The target was a PepSY domain-containing protein from the Bacillus cereus group.

Target sequence: MELSKKQLLSRLNKKVNKLFSKKEQEVIQWTDDKEDKVSYSWNFQFEGLNHFLAINKRTGSITHGSYGASK

Starting nanobody, numbered sequentially along the chain: EVQVVESGGGLVQPGGSLRLSCAASGFSPSDVISTMGWYRQAPGNQHERVAIILMFDLASYPDSVKGRFTISRDNAKNTGYLQMNSLKSEDTAVYYCATKLFSDSDETYDYWGQGTQVTVSS

In silico complex, binder last:
């Protein structure tokens, strides 16, 4: 019983707005994405770091992390 | 076998507009297009990404084209687009479309087209 793409997008937008200001969002550099049976996820670069966001399709729970220097 | 073909390039005056198309074909039913990107290369330079679009239409642009270029796509047609406005002579380059796929086995692939020439000259 998965959430709809519209519901997932709404949650994703809320999380991105909480983590990043509008100006910060303008300089996010999206790099890659992945879909598996459980989640959608995205990789991006921001302020010299690699970042990821992942959203669980059933719960809508979002994980954000950062790691390693980006180039 | 997956094929990617760019079209829509040409000669345009500074300040003009062009719309590039990227048609992707040859996918199996299990393939999922996740990423489409537009890259450009001028003679003597390396590729520069000018736009990328991910699942849920998350998109980004480098400062050199931000506000002037817009990436979009129609997944039903497996086609991506790059709207280029307010073109400058510095935008002169061969433009390439690239597509990444996921398969049922979670393998990823990169596919590039042959390029389409964009020339901005008065």
């Amino acid at each position: 019983m998965e959430l709809s793409k519209k519901q997932l997008l709404s949650r994703l937008n809320k999380k991105v707005n909480k983590l990043f200001s509008k100006k910060e969002q303008e300089v996010i550099q999206w790099t890659d994405d992945k879909e598996d049976k459980v989640s959608y996820s995205w990789n991006f670069q921001f302020e010299g770091l690699n970042h990821f966001l992942a959203i669980n399709k059933r719960t809508g729970s979002i994980t954000h992390g950062s790691y390693g220097a980006s180039k | 076998e997956v094929q990617v073909v760019e079209s829509g390039g040409g000669l345009v005056q500074p300040g003009g507009s062009l719309r590039l198309s990227c048609a992707a074909s040859g996918f199996s039913p299990s393939d999922v297009i996740s990423t489409m990107g537009w890259y450009r290369q001028a003679p003597g330079n390396q590729h520069e990404r000018v736009a990328i679009i991910l699942m849920f239409d998350l998109a980004s642009y480098p400062d050199s084209v931000k506000g002037r270029f817009t990436i979009s796509r129609d997944n039903a047609k497996n086609t991506g687009y790059l709207q280029m406005n307010s073109l400058k002579s510095e935008d002169t380059a061969v433009y390439y479309c690239a597509t990444k796929l996921f398969s049922d086995s979670d393998e990823t692939y990169d596919y590039w087209g042959q390029g389409t020439q964009v020339t901005v000259s008065s």

Every structure and binding outcome here came from a prediction of the interface, not from a measurement.

## Design 1: S60N and F102Y

Binder S60, in CDR2, lay against target Q29 and hydrogen-bonded to the W30 backbone, while F102, in CDR3, rested on target D33 and K34. With S60N and F102Y, the design scored far below the starting nanobody, the first reference. Y102 added a bond to the target backbone, but N60 lost serine's bond, and binder Y61 lost its own to target Q29. The damage probably arose at position 60.

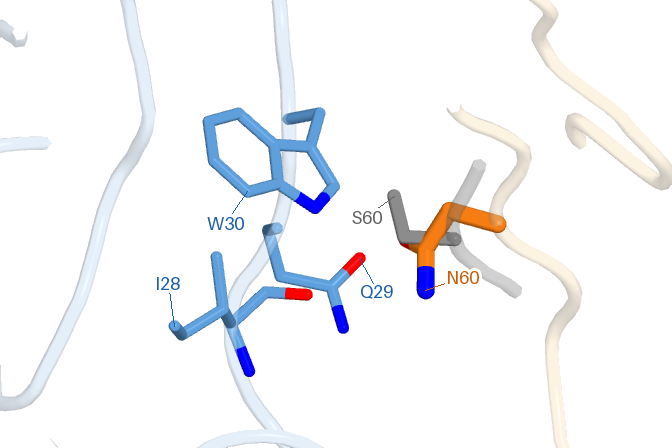
S60N beside target I28, Q29 and W30, with the old side chain gray, the new one orange and target residues blue. Each close-up shows one of several predicted models, with close polar atoms joined by dashes; some don't hold up in repeat predictions, and the text doesn't count them.

## Design 2: S34N and S60G

S34N replaced a CDR1 serine bonded to target D33, and S60G removed the side chain facing target Q29 and W30. The pair was computed to be strongly unfavorable. Both new residues only grazed the target, and binder Y61 again lost its backbone bond. Either missing hydroxyl could have been responsible.

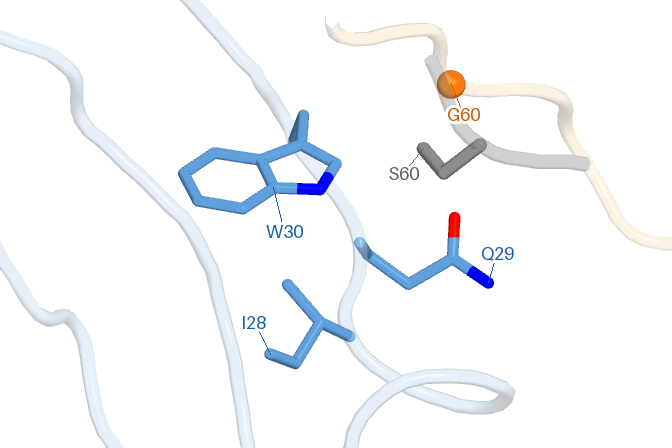
S60G near target I28, Q29 and W30.

## Design 3: I52Y

Binder I52, in CDR2, sat against target W30 and T31. The single replacement I52Y scored far below the reference. The nanobody could no longer be placed reliably, perhaps because the tyrosine ring was too large for the space beside this target strand.

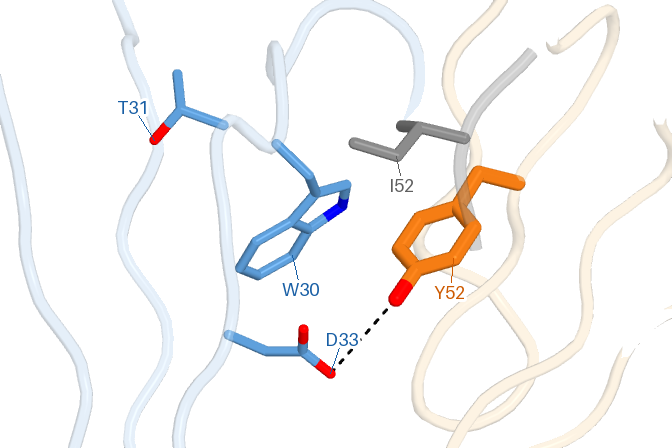
I52Y with target W30, T31 and D33.

## Design 4: M55R and F56I

M55R and F56I altered neighbors in CDR2. Methionine had touched target D33 through E35 and Y40, and phenylalanine target K5, L8, L9, Y40 and W42. The result was computed to be highly unfavorable, and no dependable binding arrangement emerged. Adding a charge near target lysines or removing the aromatic ring might explain it.

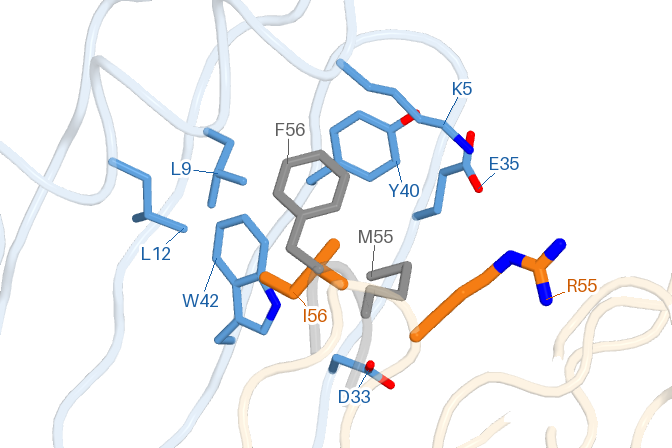
M55R and F56I laid onto the earlier pose, among target K5, L9, D33, E35, Y40 and W42.

## Design 5: F56M and Y61N

F56M put a flexible chain in place of the ring between the target's helix and strand, while Y61N changed a residue whose backbone bonded to target Q29. This design scored below the reference. N61 kept the bond, but M56 merely brushed target L9, making lost hydrophobic packing the likelier cause.

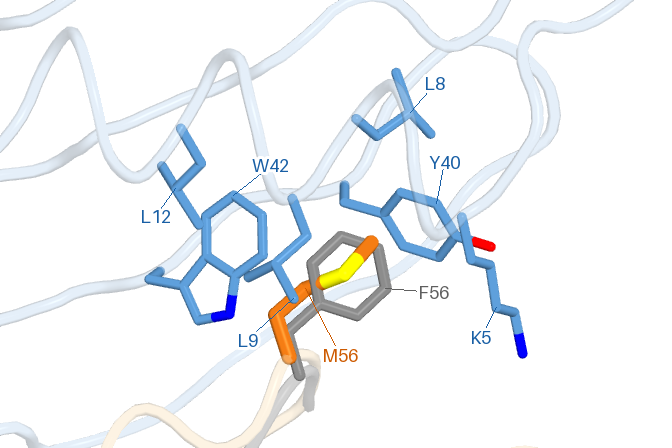
F56M among target K5, L8, L9, Y40 and W42.

## Design 6: F56L and S60M

F56L placed leucine in the same hydrophobic patch, and S60M replaced the serine bonded to target W30. Together they scored far below the reference. L56 retained most of the ring's partners, but M60 made no hydrogen bond. The nanobody also shifted, separating its T35 and L54 from target D33. Losing these strand contacts probably outweighed the new ones to target L9 and E26.

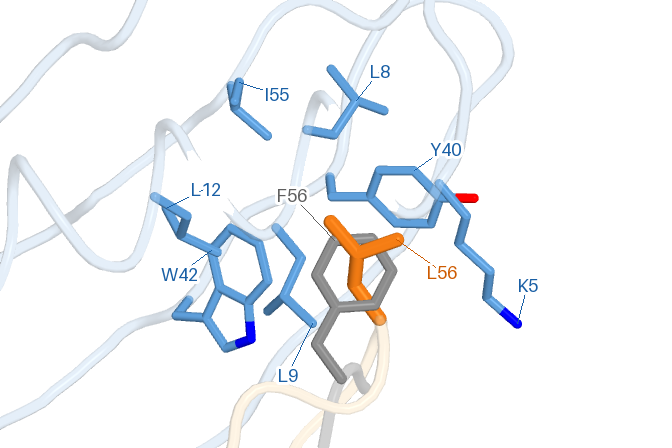
F56L surrounded by target K5, L8, L9, Y40 and W42.

## Design 7: D104G

Binder D104, in CDR3, had no lasting contact with the target. D104G was computed to be favorable, and this design became the reference. Glycine had no steady partner either, so contacts did not explain the gain. Removing a charge or freeing the loop may have helped.

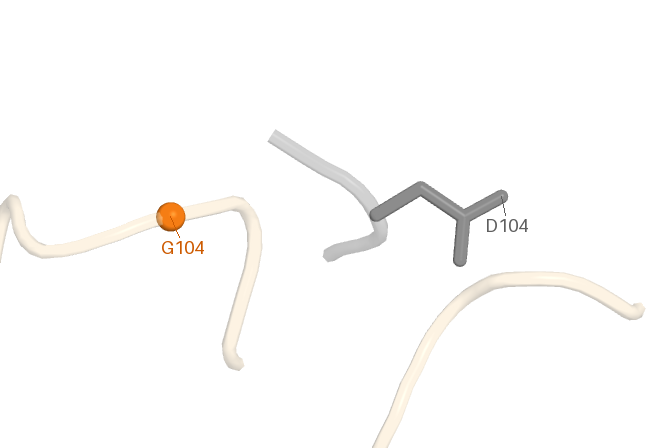
D104G, with the old binder laid onto the new pose and no target residue near enough to draw.

## Design 8: T35S and M55Y

T35S trimmed a CDR1 residue bonded to target D33. M55Y replaced the methionine lying along target D33 through E35 and Y40, whose backbone bonded to D33 and W42. The design scored above the reference, and both replacements were carried forward.

S35 kept its bond, while the nanobody moved and Y55 settled on target helix residues K6 and L9. Binder S30 and V32 reached target K5, and binder R49 bonded to the target T31 backbone. A ring plausibly suited the leucine and the nonpolar stretch of lysine, although the two replacements were not separated here.

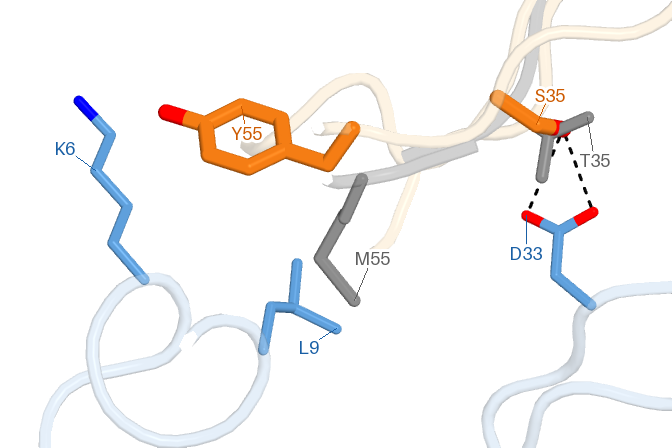
M55Y and T35S near target K6, L9 and D33, with the old binder laid onto the new pose.

## Design 9: S34H and L54I

Binder S34 bonded to target D33, and L54 nestled against target W30, D33 and W42. Combining S34H with L54I was computed to be very unfavorable. The prediction left the nanobody's position uncertain. Histidine's bulk or isoleucine's branch near the backbone may have disturbed a close fit.

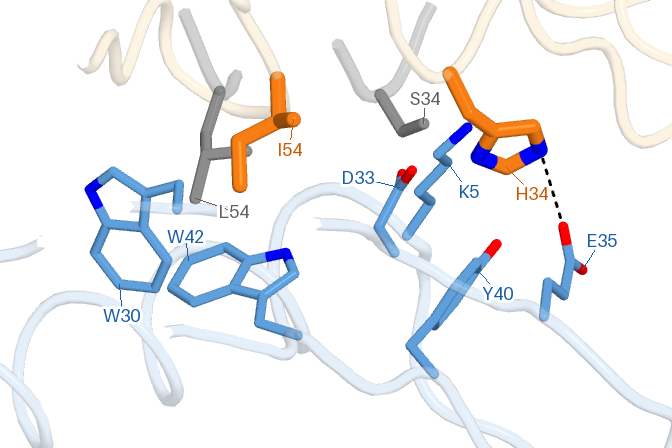
S34H and L54I with target W30, D33, E35, Y40 and W42.

## Design 10: L58V and D106Y

L58V shortened a CDR2 side chain touching target V16, W30 and W42, and D106Y replaced a CDR3 aspartate next to target K37. The pair scored far below the reference. In a shifted pose, Y106 met target D32 and D33, binder positions 54 and 58 both left target W42, and binder S35 lost its bond to D33. Either replacement could have driven this rearrangement.

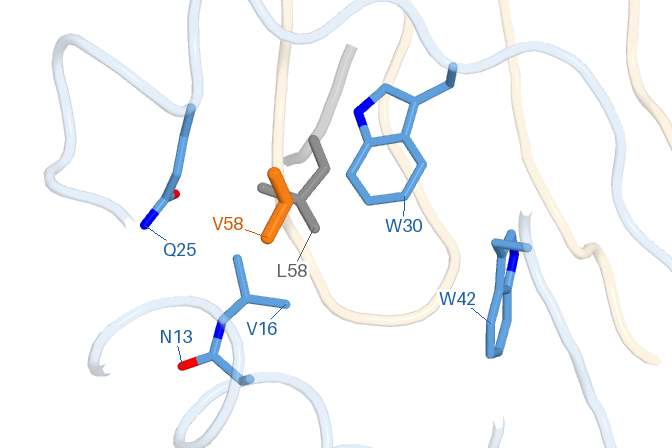
L58V among target N13, V16, Q25, W30 and W42.

## Design 11: L58M

L58M alone changed the leucine contacting target V16, W30 and W42. It scored about level with the reference and was not kept. M58 gave up V16 but held both tryptophans, and binder F56 gained contact with W42. Covering those rings seemed to matter more than leucine's exact shape.

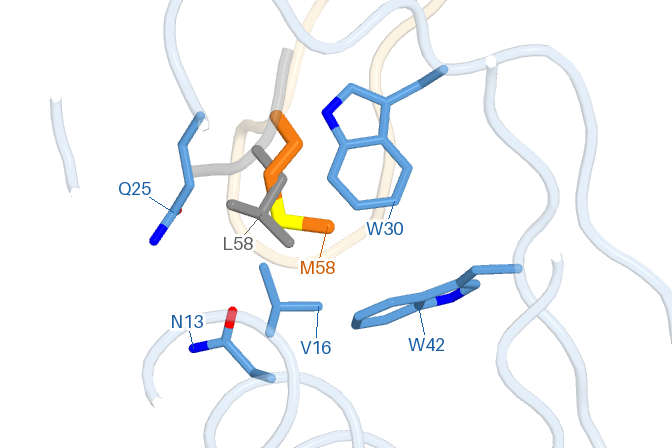
L58M beside target V16, W30 and W42.

## Design 12: S60T

S60T added a methyl group to the serine that touched target Q29 and bonded to the W30 backbone. This was computed to be strongly unfavorable, and the model found no convincing placement. Because threonine retained a hydroxyl, the result suggested that the site also demanded serine's small size.

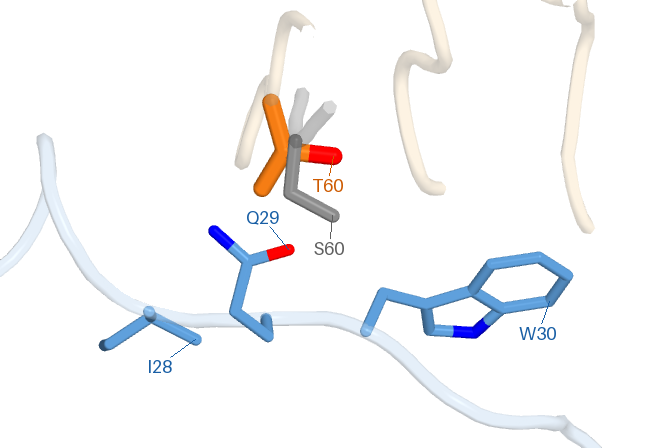
S60T next to target I28, Q29 and W30.

## Design 13: L58N and D106G

L58N introduced an amide where leucine met target V16, W30 and W42, while D106G removed the side chain touching target K37. The design scored above the reference and took its place. N58 stayed on both tryptophans and hydrogen-bonded to target N13, and the G106 backbone bonded to target E35. The amide may have suited the patch's polar rim, and glycine may have eased the loop's approach, but neither was tested alone.

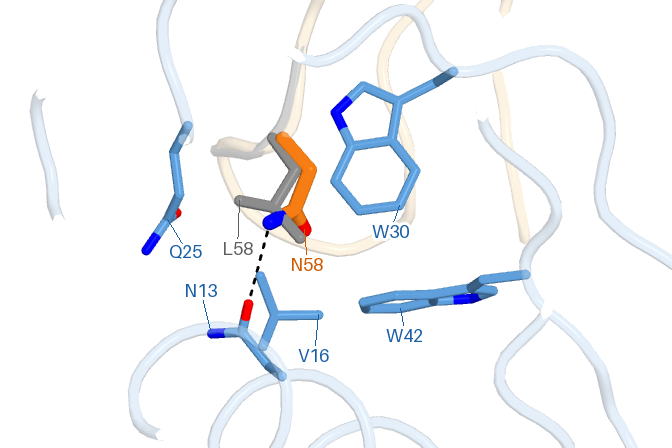
L58N with target N13, V16, W30 and W42.

## Design 14: A59I

Binder A59, in CDR2, only skimmed target I28 and W30. A59I scored below the reference. The larger side chain gained no real packing, while binder V32, R49 and K100 lost contacts with target K6, T31 and D33, respectively. The added bulk probably disturbed how the nanobody sat.

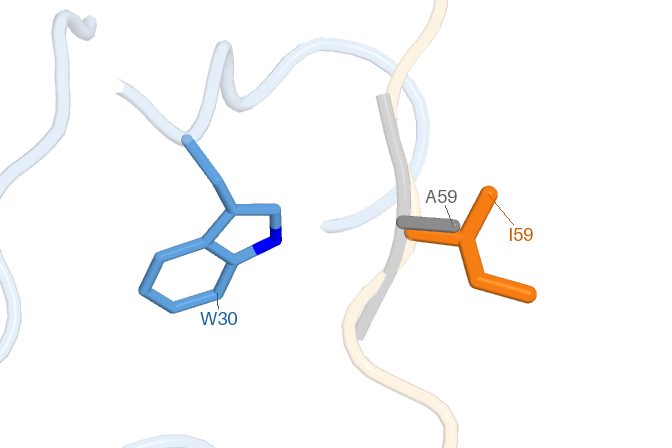
A59I beside target W30.

## Design 15: T108Q

T108Q lengthened a CDR3 residue that hydrogen-bonded to the target E35 backbone. It was computed to be roughly neutral, so threonine stayed. Q108 bonded to the target D33 backbone and touched K34, but binder K100 lost its salt bridges to target D32 and D33. Gains and losses may have canceled.

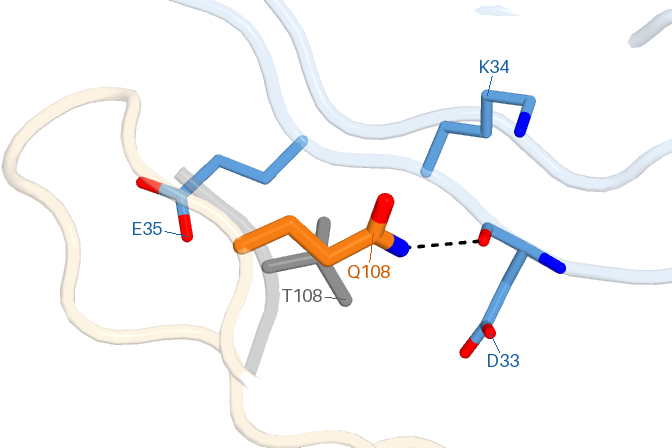
T108Q near target D33, K34 and E35.

## Design 16: Y55M and G104D

Y55M and G104D restored two starting residues, where tyrosine lay on target K6 and L9 and the glycine backbone by now bonded to target E35. The combination was computed to be unfavorable. M55 kept both helix contacts and D104 formed a salt bridge with target K5, but binder positions 104 and 105 lost their backbone bonds to E35. Those bonds may have been worth more than the charge pair, though losing the ring could also have contributed.

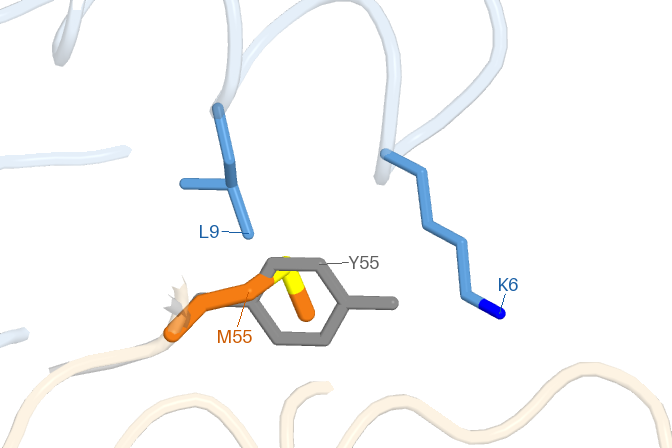
Y55M with target K6 and L9.

## Design 17: G106H

G106H added a side chain where the binder backbone bonded to target E35. It scored about the same as the reference, which was retained. H106 leaned on target K37 instead, and binder N58 lost its bond to target N13. New contacts from binder S34 and S60 may have compensated, suggesting that neither lost bond was essential.

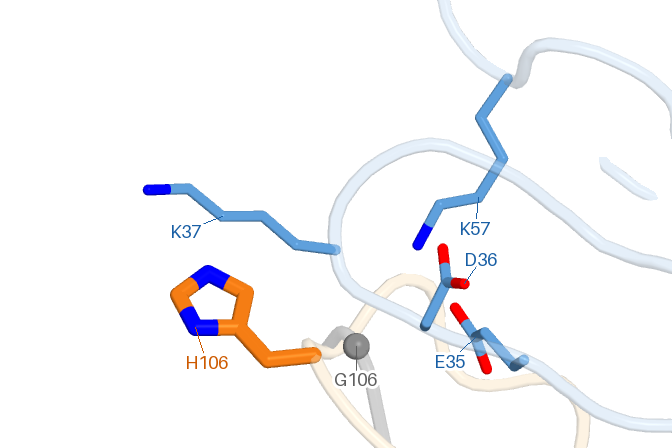
G106H near target E35, D36, K37 and K57.

## The final design and the target's preferences

Design 13 was the best overall, carrying T35S, M55Y, L58N, D104G and D106G. It scored far above the start, with a confidently predicted interface.

Final sequence: EVQVVESGGGLVQPGGSLRLSCAASGFSPSDVISSMGWYRQAPGNQHERVAIILYFDNASYPDSVKGRFTISRDNAKNTGYLQMNSLKSEDTAVYYCATKLFSGSGETYDYWGQGTQVTVSS

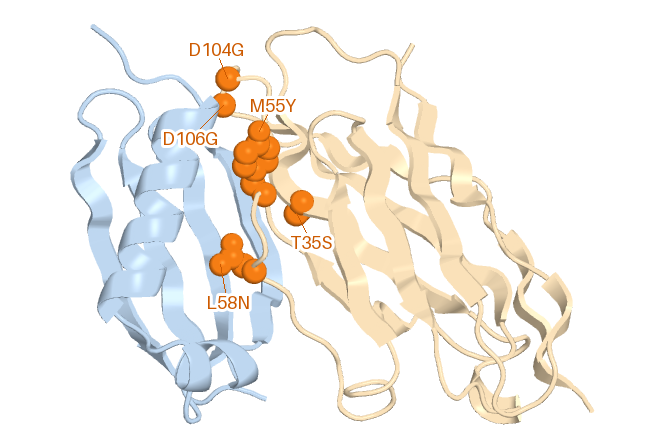
The final complex, with the target pale blue, the binder pale orange and side chains that differ from the start as orange spheres.

The predictions favored a binder that hydrogen-bonded along the target strand from Q29 to E35. Binder R49, S60 and the Y61 backbone held one end. Small hydroxyl side chains at binder positions 34 and 35 met target D33, and the positive K100 paired with target D32 and D33. The CDR3 backbone, with glycines at 104 and 106, engaged target E35, although histidine was tolerated at 106.

They also favored covering target W30 and W42 with the aliphatic pair I52 and L54 and with asparagine, leucine or methionine at binder position 58. Aromatic rings at binder positions 55, 56 and 102 surrounded target L9.

The clearest changes to avoid were extra bulk at binder positions 52, 59 and 60, and every design lacking S60 scored far below its reference. Replacements of binder S34, L54 or F56, and valine at 58, also appeared only in unfavorable designs, though always alongside a second change.